# Design review: a nanobody against liver fatty acid-binding protein

The starting design is a 126-residue nanobody modelled against liver fatty acid-binding protein, where it lies across a helical region and the neighbouring loops and strands.

Target sequence: MAFSGKYELVSQENFESFMKAIGLPDELVQKGKDAKSVTEYVQDGNHFVVTSTTGAKVLRNEYTVGEEAEIETLSGEKVKTVVHLDGNKLTVNLKAVVSVTELDGDTLTNTFTLNDIVFKRVLKRV

Starting nanobody: QVQLVESGGGLVQAGGSLRLSCAASGRTASISNMGWYRQAPGKQRELVAAILGDGSTWYGDFVKGRFTISRGNAKNTVYLQMNSLSVEDTAVYYCAAWRSRFLSDDDYDPDDYYYWGQGTQVTVSS

Backbone model:
């Protein structure tokens, strides 16, 4: 399916500002800003299994588009929400954060918006 | 507001142990990450240990292996077990809690990332 594959992080913007805003200590933010990150999508129709590995931390989420799911956030909290898919764009509200993931060819763009902070990640299919 | 109250400091011989406690009270809904800083005379505060909302832990390079951070039954209490203490560990130890905007829709304030306790003195004699 269109999203299925492994994606390697190639760049990011406003990582430090965002991570501080979601409650990570400055020291951990500094250690994490250059970490390698790989995200794997397994898509079957509207069903997704998404696994992000950053260093030793593994974040796995499973959901069906349009149905309520429990999503674990970057801060480690679990939120009941609904993931929406429009074309190649996945959108989900995680309380105060809006997450948008867009696929364009081999490029996956994650954007996390928290008020005036826009954290952007660009990943390439590998 | 959130109030942090430390206890467990004191005078100990080198090689000895102390257990610090910190209890958070008040509006704790935006708090999921907690930890300990220390400040020796004439030095900057430094992060000693952190425990994140998902239960993962982090330790400063010099204290890793000798100290253990843990969480009480209610997530609003953390402990620091300090073993094999040396004179270099003499400092005021501050409990800290990090604000997370994922957990609330409060406005972002760049000057208010942390809640701090009053500190507890740890003195290690040779």
């Amino acid at each position: 399916m269109a999203f299925s594959g492994k994606y390697e992080l190639v760049s990011q913007e406003n990582f430090e500002s965002f991570m501080k805003a979601i409650g990570l200590p400055d020291e951990l933010v500094q250690k994490g800003k250059d970490a390698k990150s790989v995200t794997e999508y397994v898509q079957d129709g509207n069903h997704f299994v998404v696994t992000s590995t950053t260093g030793a931390k593994v974040l796995r989420n499973e959901y069906t588009v349009g149905e309520e799911a429990e999503i674990e956030t970057l801060s480690g909290e679990k939120v009941k929400t609904v993931v929406h898919l429009d074309g190649n764009k996945l959108t989900v509200n995680l309380k105060a954060v809006v997450s948008v993931t867009e696929l364009d060819g081999d490029t996956l763009t994650n954007t996390f918006t928290l008020n005036d902070i826009v954290f952007k990640r660009v990943l390439k299919r590998v | 507001q959130v109030q942090l109250v430390e206890s467990g400091g004191g005078l100990v011989q080198a090689g000895g142990s102390l257990r610090l406690s910190c209890a958070a009270s008040g509006r704790t809904a935006s708090i999921s990450n907690m930890g300990w800083y220390r400040q020796a005379p004439g030095k900057q505060r430094e992060l000693v240990a952190a425990i994140l909302g998902d239960g993962s832990t982090w330790y400063g390079d010099f204290v890793k292996g000798r100290f253990t951070i843990s969480r009480g039954n209610a997530k609003n209490t953390v402990y620091l077990q300090m073993n094999s203490l040396s004179v270099e560990d003499t400092a005021v130890y501050y409990c800290a809690a990090w604000r997370s905007r994922f957990l609330s829709d409060d406005d972002y304030d760049p000057d208010d990332y942390y809640y701090w306790g009053q500190g507890t003195q740890v003195t290690v004699s040779s």

Numbering runs sequentially along each chain and follows no antibody scheme. Residues belong to the binder unless labelled as the target's.

CDR3 forms backbone hydrogen bonds from R99 to target G23 and from R101 to target A21. W98 rests on target G23 and P25, while F102 sits among target I22, T73, L94 and V97. In CDR1, N33 hydrogen-bonds to the backbone of target G23. In CDR2, L52 and W58 cover target L28, and D54 forms a salt bridge with target K57. Framework residues Y37 and L47 meet target E27.

Structures and outcomes alike are computed here, and none comes from an assay. Each step mutates the incumbent, the best design so far.

## Step 1: R99S/R101W

The short version for R99S/R101W is that predicted binding is worse. Both arginines bond to the target through their backbones, and R101 also lies against target A21 and L114. The variant has no reliable placement, so neither mutation can be singled out. The starting design stays.

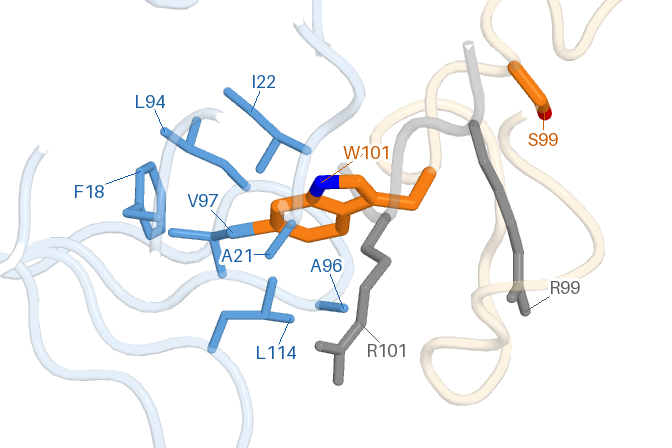
R101W and R99S near target A21, I22 and L114, with old side chains gray, new ones orange and target residues blue. Here and below, any dashes link polar atoms that lie close in one sampled model; a bond that most other predictions lack is treated as absent in the text.

## Step 2: W58F

The sequence containing W58F is predicted to bind far more loosely. W58 covers helical target residues L28 and K31, whereas the F58 variant finds no dependable pose. A ring that is both smaller and without a polar group may suit this partly charged surface poorly. W58 is kept.

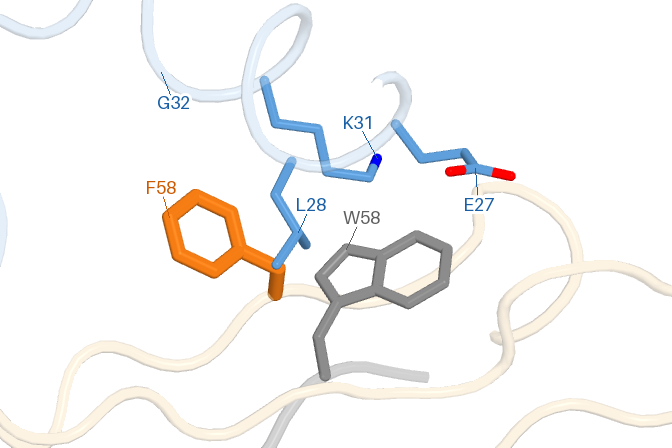
W58F beside target E27, L28 and K31.

## Step 3: Y108T

Predicted binding after Y108T is reduced. Y108 in CDR3 only grazes target N115, and the variant's position is uncertain. That marginal contact does not explain the loss, although the ring might support the loop's shape. The mutation is dropped.

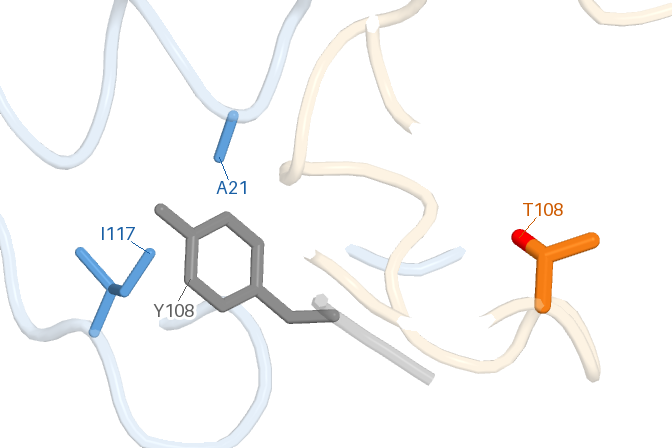
Y108T laid onto the earlier pose, with target A21 and I117.

## Step 4: W58Y/R101G/L103S

Once W58Y/R101G/L103S is in the sequence, affinity is expected to be far lower. The mutations shrink side chains resting on target L28 and K31 (W58), target A21 and L114 (R101), and target E77 (L103). No convincing complex results. Lost packing and a more flexible CDR3 could both contribute, and the incumbent stands.

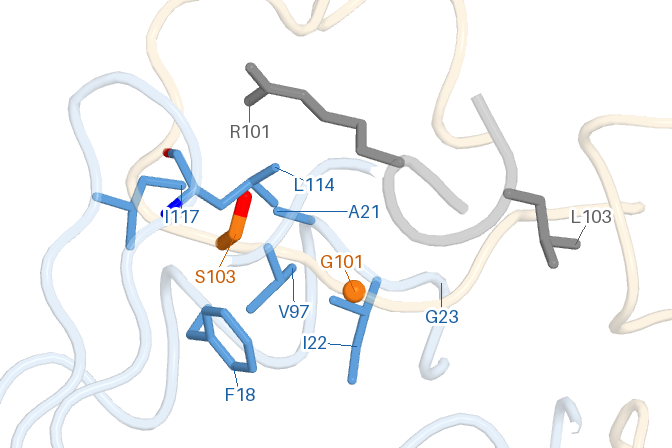
R101G and L103S laid onto the earlier pose, near target A21, I22 and L114.

## Step 5: N33S/R99Y/S104A

Against the incumbent, N33S/R99Y/S104A wins on predicted affinity. S33 preserves the hydrogen bond to the backbone of target G23. Y99 trades the arginine's backbone bond for light contact with target K20 through G23, and position 104 has no lasting contact either way.

Elsewhere, L52 gains packing with target P25, D54 with target G76, and W98 with target L24. This suggests a closer overall fit that cannot be credited to one mutation. All three carry forward.

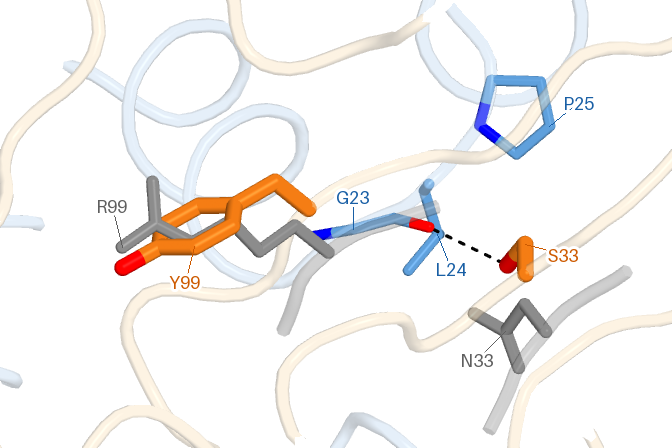
R99Y and N33S with target G23, L24 and P25.

## Step 6: S32Y/S33I/D54E

For S32Y/S33I/D54E, the short version is much worse predicted binding. In the incumbent, both serines meet target G23, while D54 pairs with target K57 and touches target G76. The variant cannot be placed reliably. Enlarging all three side chains together may crowd these close approaches, and none is retained.

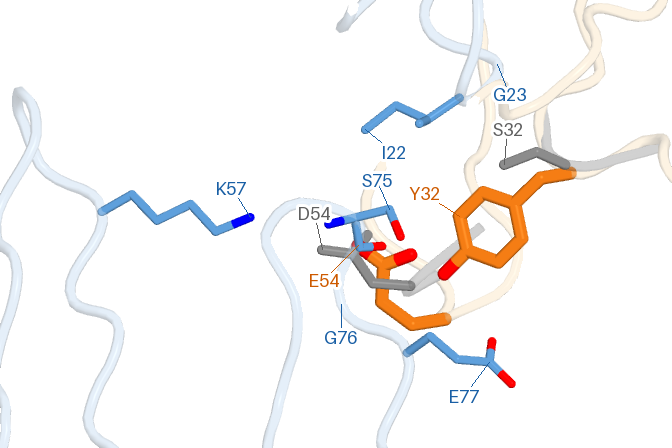
S32Y and D54E laid onto the earlier pose, near target G23, K57 and S75.

## Step 7: Y99L/Y113D

The sequence containing Y99L/Y113D is modelled to bind about as tightly as the incumbent. L99 regains the backbone bond to target G23, while D113 gives up the tyrosine's packing against target K20 and A21. The effects may cancel, or both may be small. The incumbent remains.

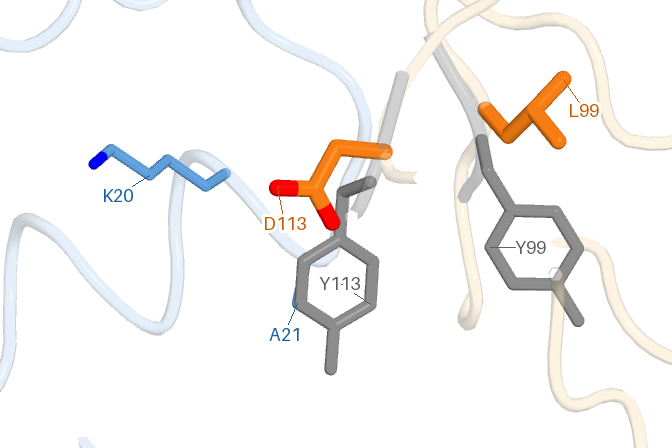
Y99L and Y113D with target K20 and A21.

## Step 8: S32Y/R101A

Computed binding after S32Y/R101A is essentially unchanged. Y32 reaches beyond target G23 to target S75 and E77, bonding to the backbone of target S75. A101 keeps the backbone bond to target A21 and touches target L114, but the packing gained in step 5 disappears.

The arginine side chain appears dispensable in this pairing, and tolerance of Y32 shifts suspicion for step 6 toward S33I or D54E. Neither of this step's mutations is adopted.

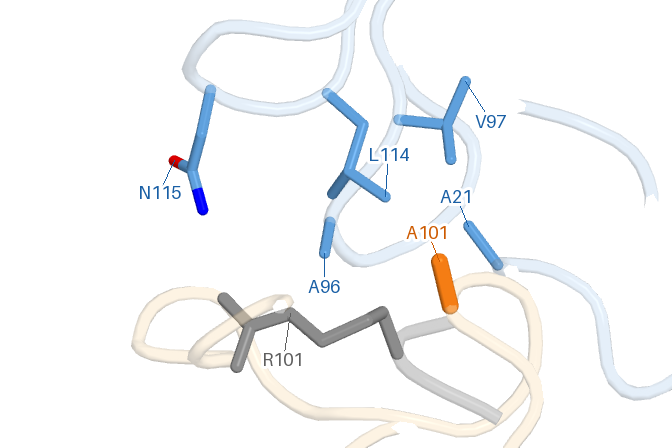
R101A near target A21, V97 and L114.

## Step 9: Y99D

With Y99D in place, affinity is predicted to be far lower. Y99 brushes target K20 through G23, and the aspartate variant has no trustworthy pose. A negative charge may be unwelcome near the backbone carbonyls at this target helix end, or it may disturb CDR3 itself. Y99 stays.

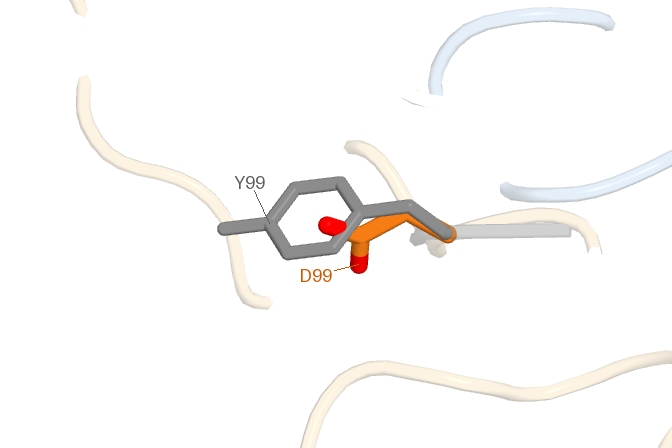
Y99D laid onto the earlier pose, with no target residue close enough to draw.

## Step 10: W58Y/Y99R

The W58Y/Y99R variant ties with the incumbent on predicted affinity. Y58 maintains contact with target L28 and adds target K31, while R99 restores the backbone bond to target G23. S32 and S100 gain hydrogen bonds to target E77.

Tyrosine may replace tryptophan better than phenylalanine does because it retains a polar group, though the background differs from step 2. The incumbent is unchanged.

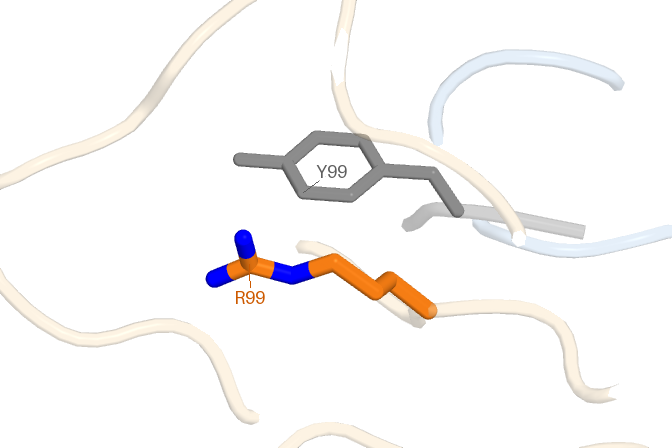
Y99R, with no target residue near enough to be shown.

## Step 11: G53Y/F102W

In short, G53Y/F102W gives better predicted binding. Where G53 only skims target S75, Y53 lies against target I22, L24, L74 and S75. W102 keeps the phenylalanine's contacts with target I22, T73, L94 and V97, and exchanges target E77 and K95 for target F18, L74 and S75. It also hydrogen-bonds to the backbone of target L94.

Either larger side chain could help by burying more nonpolar surface. Both enter the new incumbent.

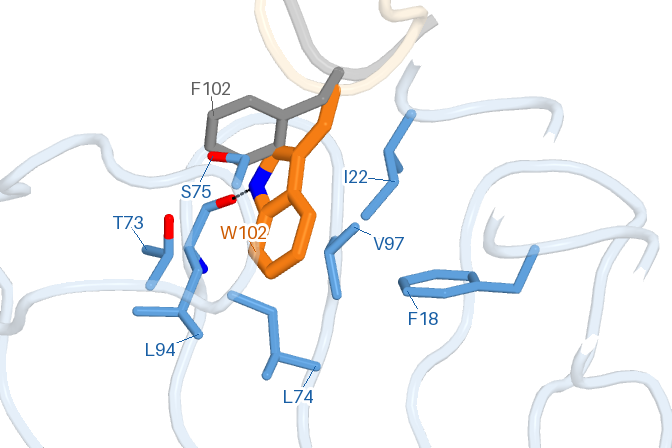
F102W among target F18, I22, L74, L94 and V97.

## Step 12: W102F

The sequence with W102F is predicted to bind more loosely. F102 occupies the same patch but loses target F18, L74 and S75, along with the bond to target L94. Because Y53 is still present, this reversion isolates a benefit of tryptophan, plausibly from its larger ring and its ability to donate a hydrogen bond. W102 is retained.

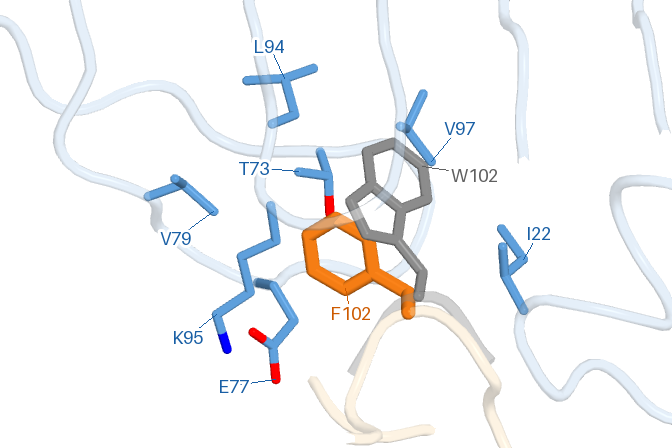
W102F among target I22, T73, L94 and V97.

## Step 13: Y53G/Y99R/R101A

Modelled binding after Y53G/Y99R/R101A is about the same. G53 gives up the tyrosine's packing, and A101 loses a salt bridge to target D116 while holding its backbone bond to target A21. R99 and S100 gain bonds to the backbones of target G23 and I22, respectively.

These gains may compensate, or Y53 and the salt bridge may contribute little. The incumbent holds.

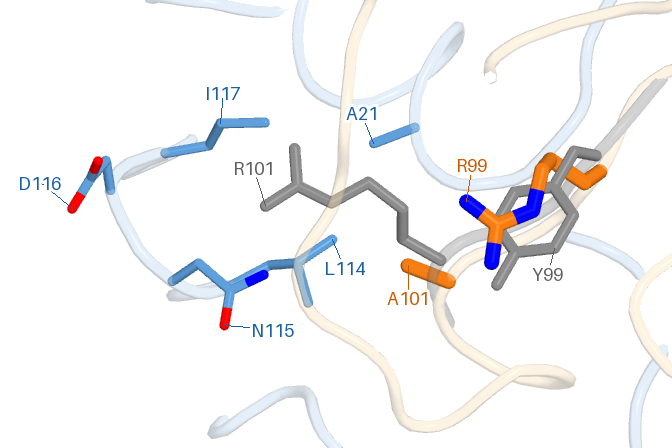
R101A and Y99R with target A21, L114 and D116.

## Step 14: W102Y

Once W102Y is introduced, expected affinity is lower. Y102 still reaches target F18, I22, T73, L94 and V97, but lacks the contacts with target L74 and S75 and the bond to target L94. Its hydroxyl apparently cannot substitute for the shape and donor position of the indole. W102 stays.

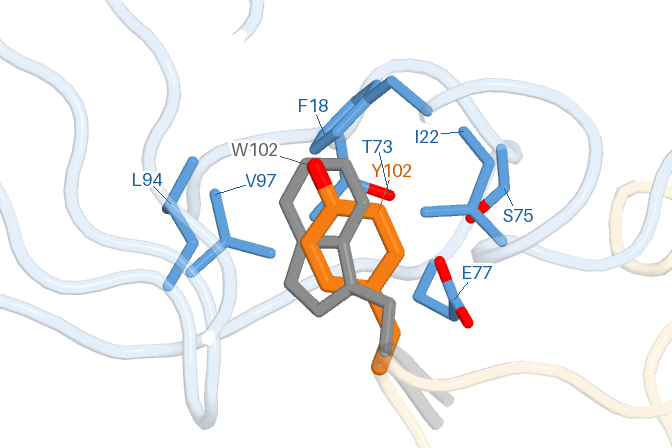
W102Y among target F18, I22, L94 and V97.

## Step 15: Y53N/D54T/S100T

Against the incumbent, Y53N/D54T/S100T loses heavily on predicted affinity. N53 and T54 make only glancing contacts around target S75 to E77, replacing the tyrosine's packing and the aspartate's hold on target K57. T100 sits less closely on target I22 than serine does.

Since step 13 tolerates losing Y53, removal of the acid or branching at position 100 may matter more, but neither is isolated. All three are discarded.

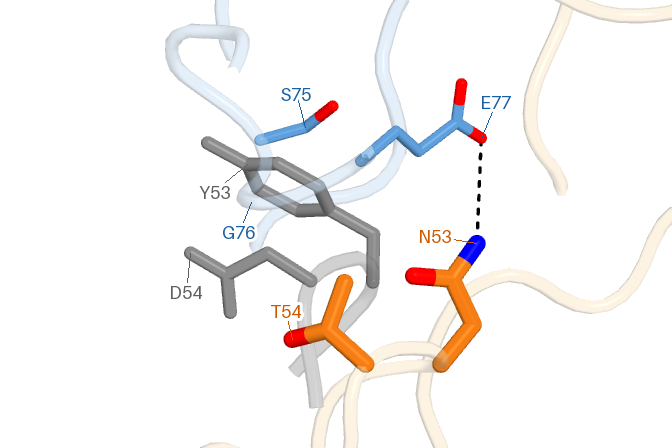
Y53N and D54T near target S75, G76 and E77, with the old binder laid onto the new pose.

## Step 16: Y99R/W102F

The short version for Y99R/W102F is worse computed binding. R99 recovers the backbone bond to target G23, while F102 loses target T73, L74 and L94, including the hydrogen bond. Given step 12, the smaller ring is the likelier cause. The incumbent continues.

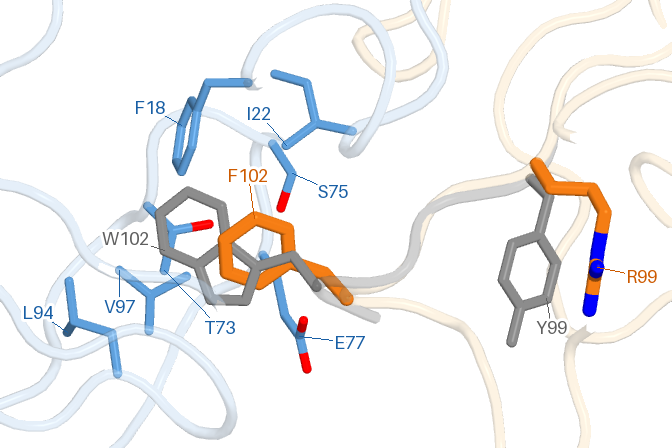
W102F and Y99R with target F18, I22, S75 and V97.

## Step 17: W98F

The sequence containing W98F is predicted to bind far more tightly. F98 rests on target G23 and P25 just as W98 does, so its own contacts do not explain the gain. Nearby, S32 adds a bond to the backbone of target G23, Y53 shifts from target I22 and L24 to target G76 and E77, and L52 leaves target P25.

The smaller ring may let the surrounding loops settle more favorably. F98 joins the incumbent.

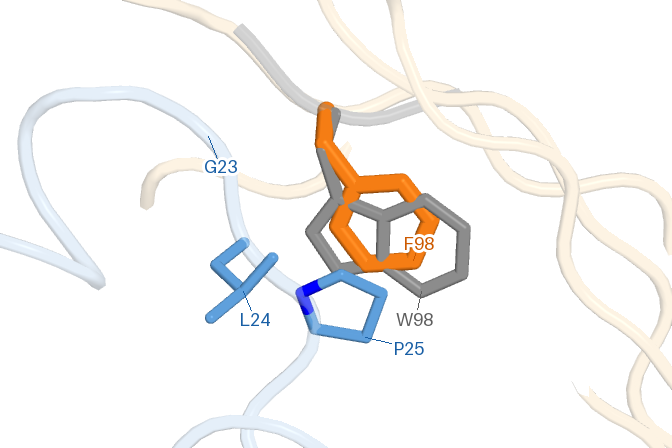
W98F against target G23, L24 and P25.

## Step 18: W102F

Predicted binding after W102F, now alongside F98, is sharply reduced. F102 loses target F18 and L74 and the hydrogen bonds to target L94 and K95. Its neighbours L103 and D105 also lose contacts with target K95, suggesting that tryptophan anchors this whole stretch of CDR3. W102 is kept.

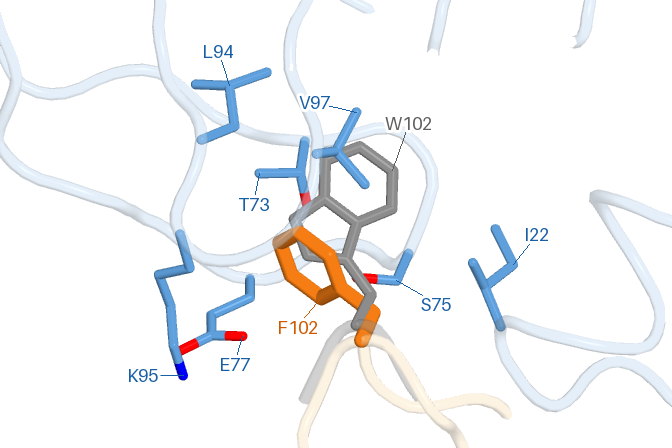
W102F among target I22, T73, L94, K95 and V97.

## The resulting design

The best design overall comes from step 17. It carries N33S/G53Y/W98F/R99Y/F102W/S104A and is predicted to bind far better than the start, with a confidently modelled interface.

Final nanobody: QVQLVESGGGLVQAGGSLRLSCAASGRTASISSMGWYRQAPGKQRELVAAILYDGSTWYGDFVKGRFTISRGNAKNTVYLQMNSLSVEDTAVYYCAAFYSRWLADDDYDPDDYYYWGQGTQVTVSS

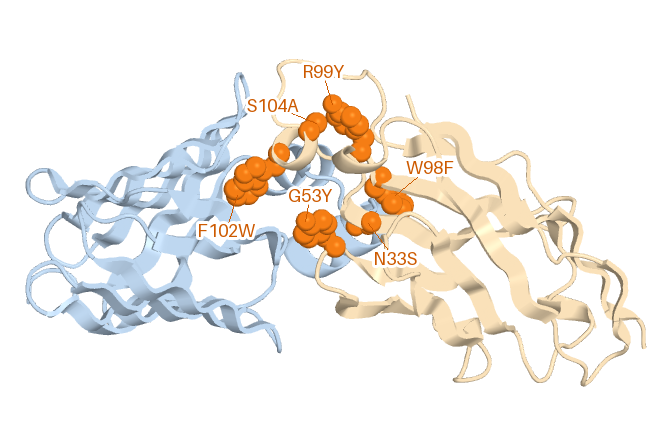
The whole final complex, with the target pale blue, the binder pale orange and side chains that differ from the start as orange spheres.

## What this target wants from a binder

The predictions favor tryptophan at binder position 102, filling the largely hydrophobic patch formed by target F18, I22, T73, L74, L94 and V97 and bonding to the backbone of target L94. Phenylalanine and tyrosine both fare worse there. At position 98, over target G23 and P25, the preference reverses and phenylalanine beats tryptophan. Single mutations support both choices.

The backbone of target A21 to G23 supplies hydrogen-bond partners for binder positions 32, 33 and 99 to 101. Serines at 33 and 100 fit this network, although they are changed only in combinations. Positions 99 and 101 bond through their own backbones and allow some variety: tyrosine, leucine or arginine at 99, and arginine or alanine at 101, in the combinations tried.

Around that core, the predictions support tryptophan or possibly tyrosine at 58 over target L28 and K31, and more tentatively aspartate at 54 facing target K57. Y53 has no demonstrated benefit of its own.

The predictions argue against W58F, Y99D and Y108T, and against enlarging positions 32, 33 and 54 together. Y99D and Y108T also warn that a residue with little target contact is not necessarily free to change.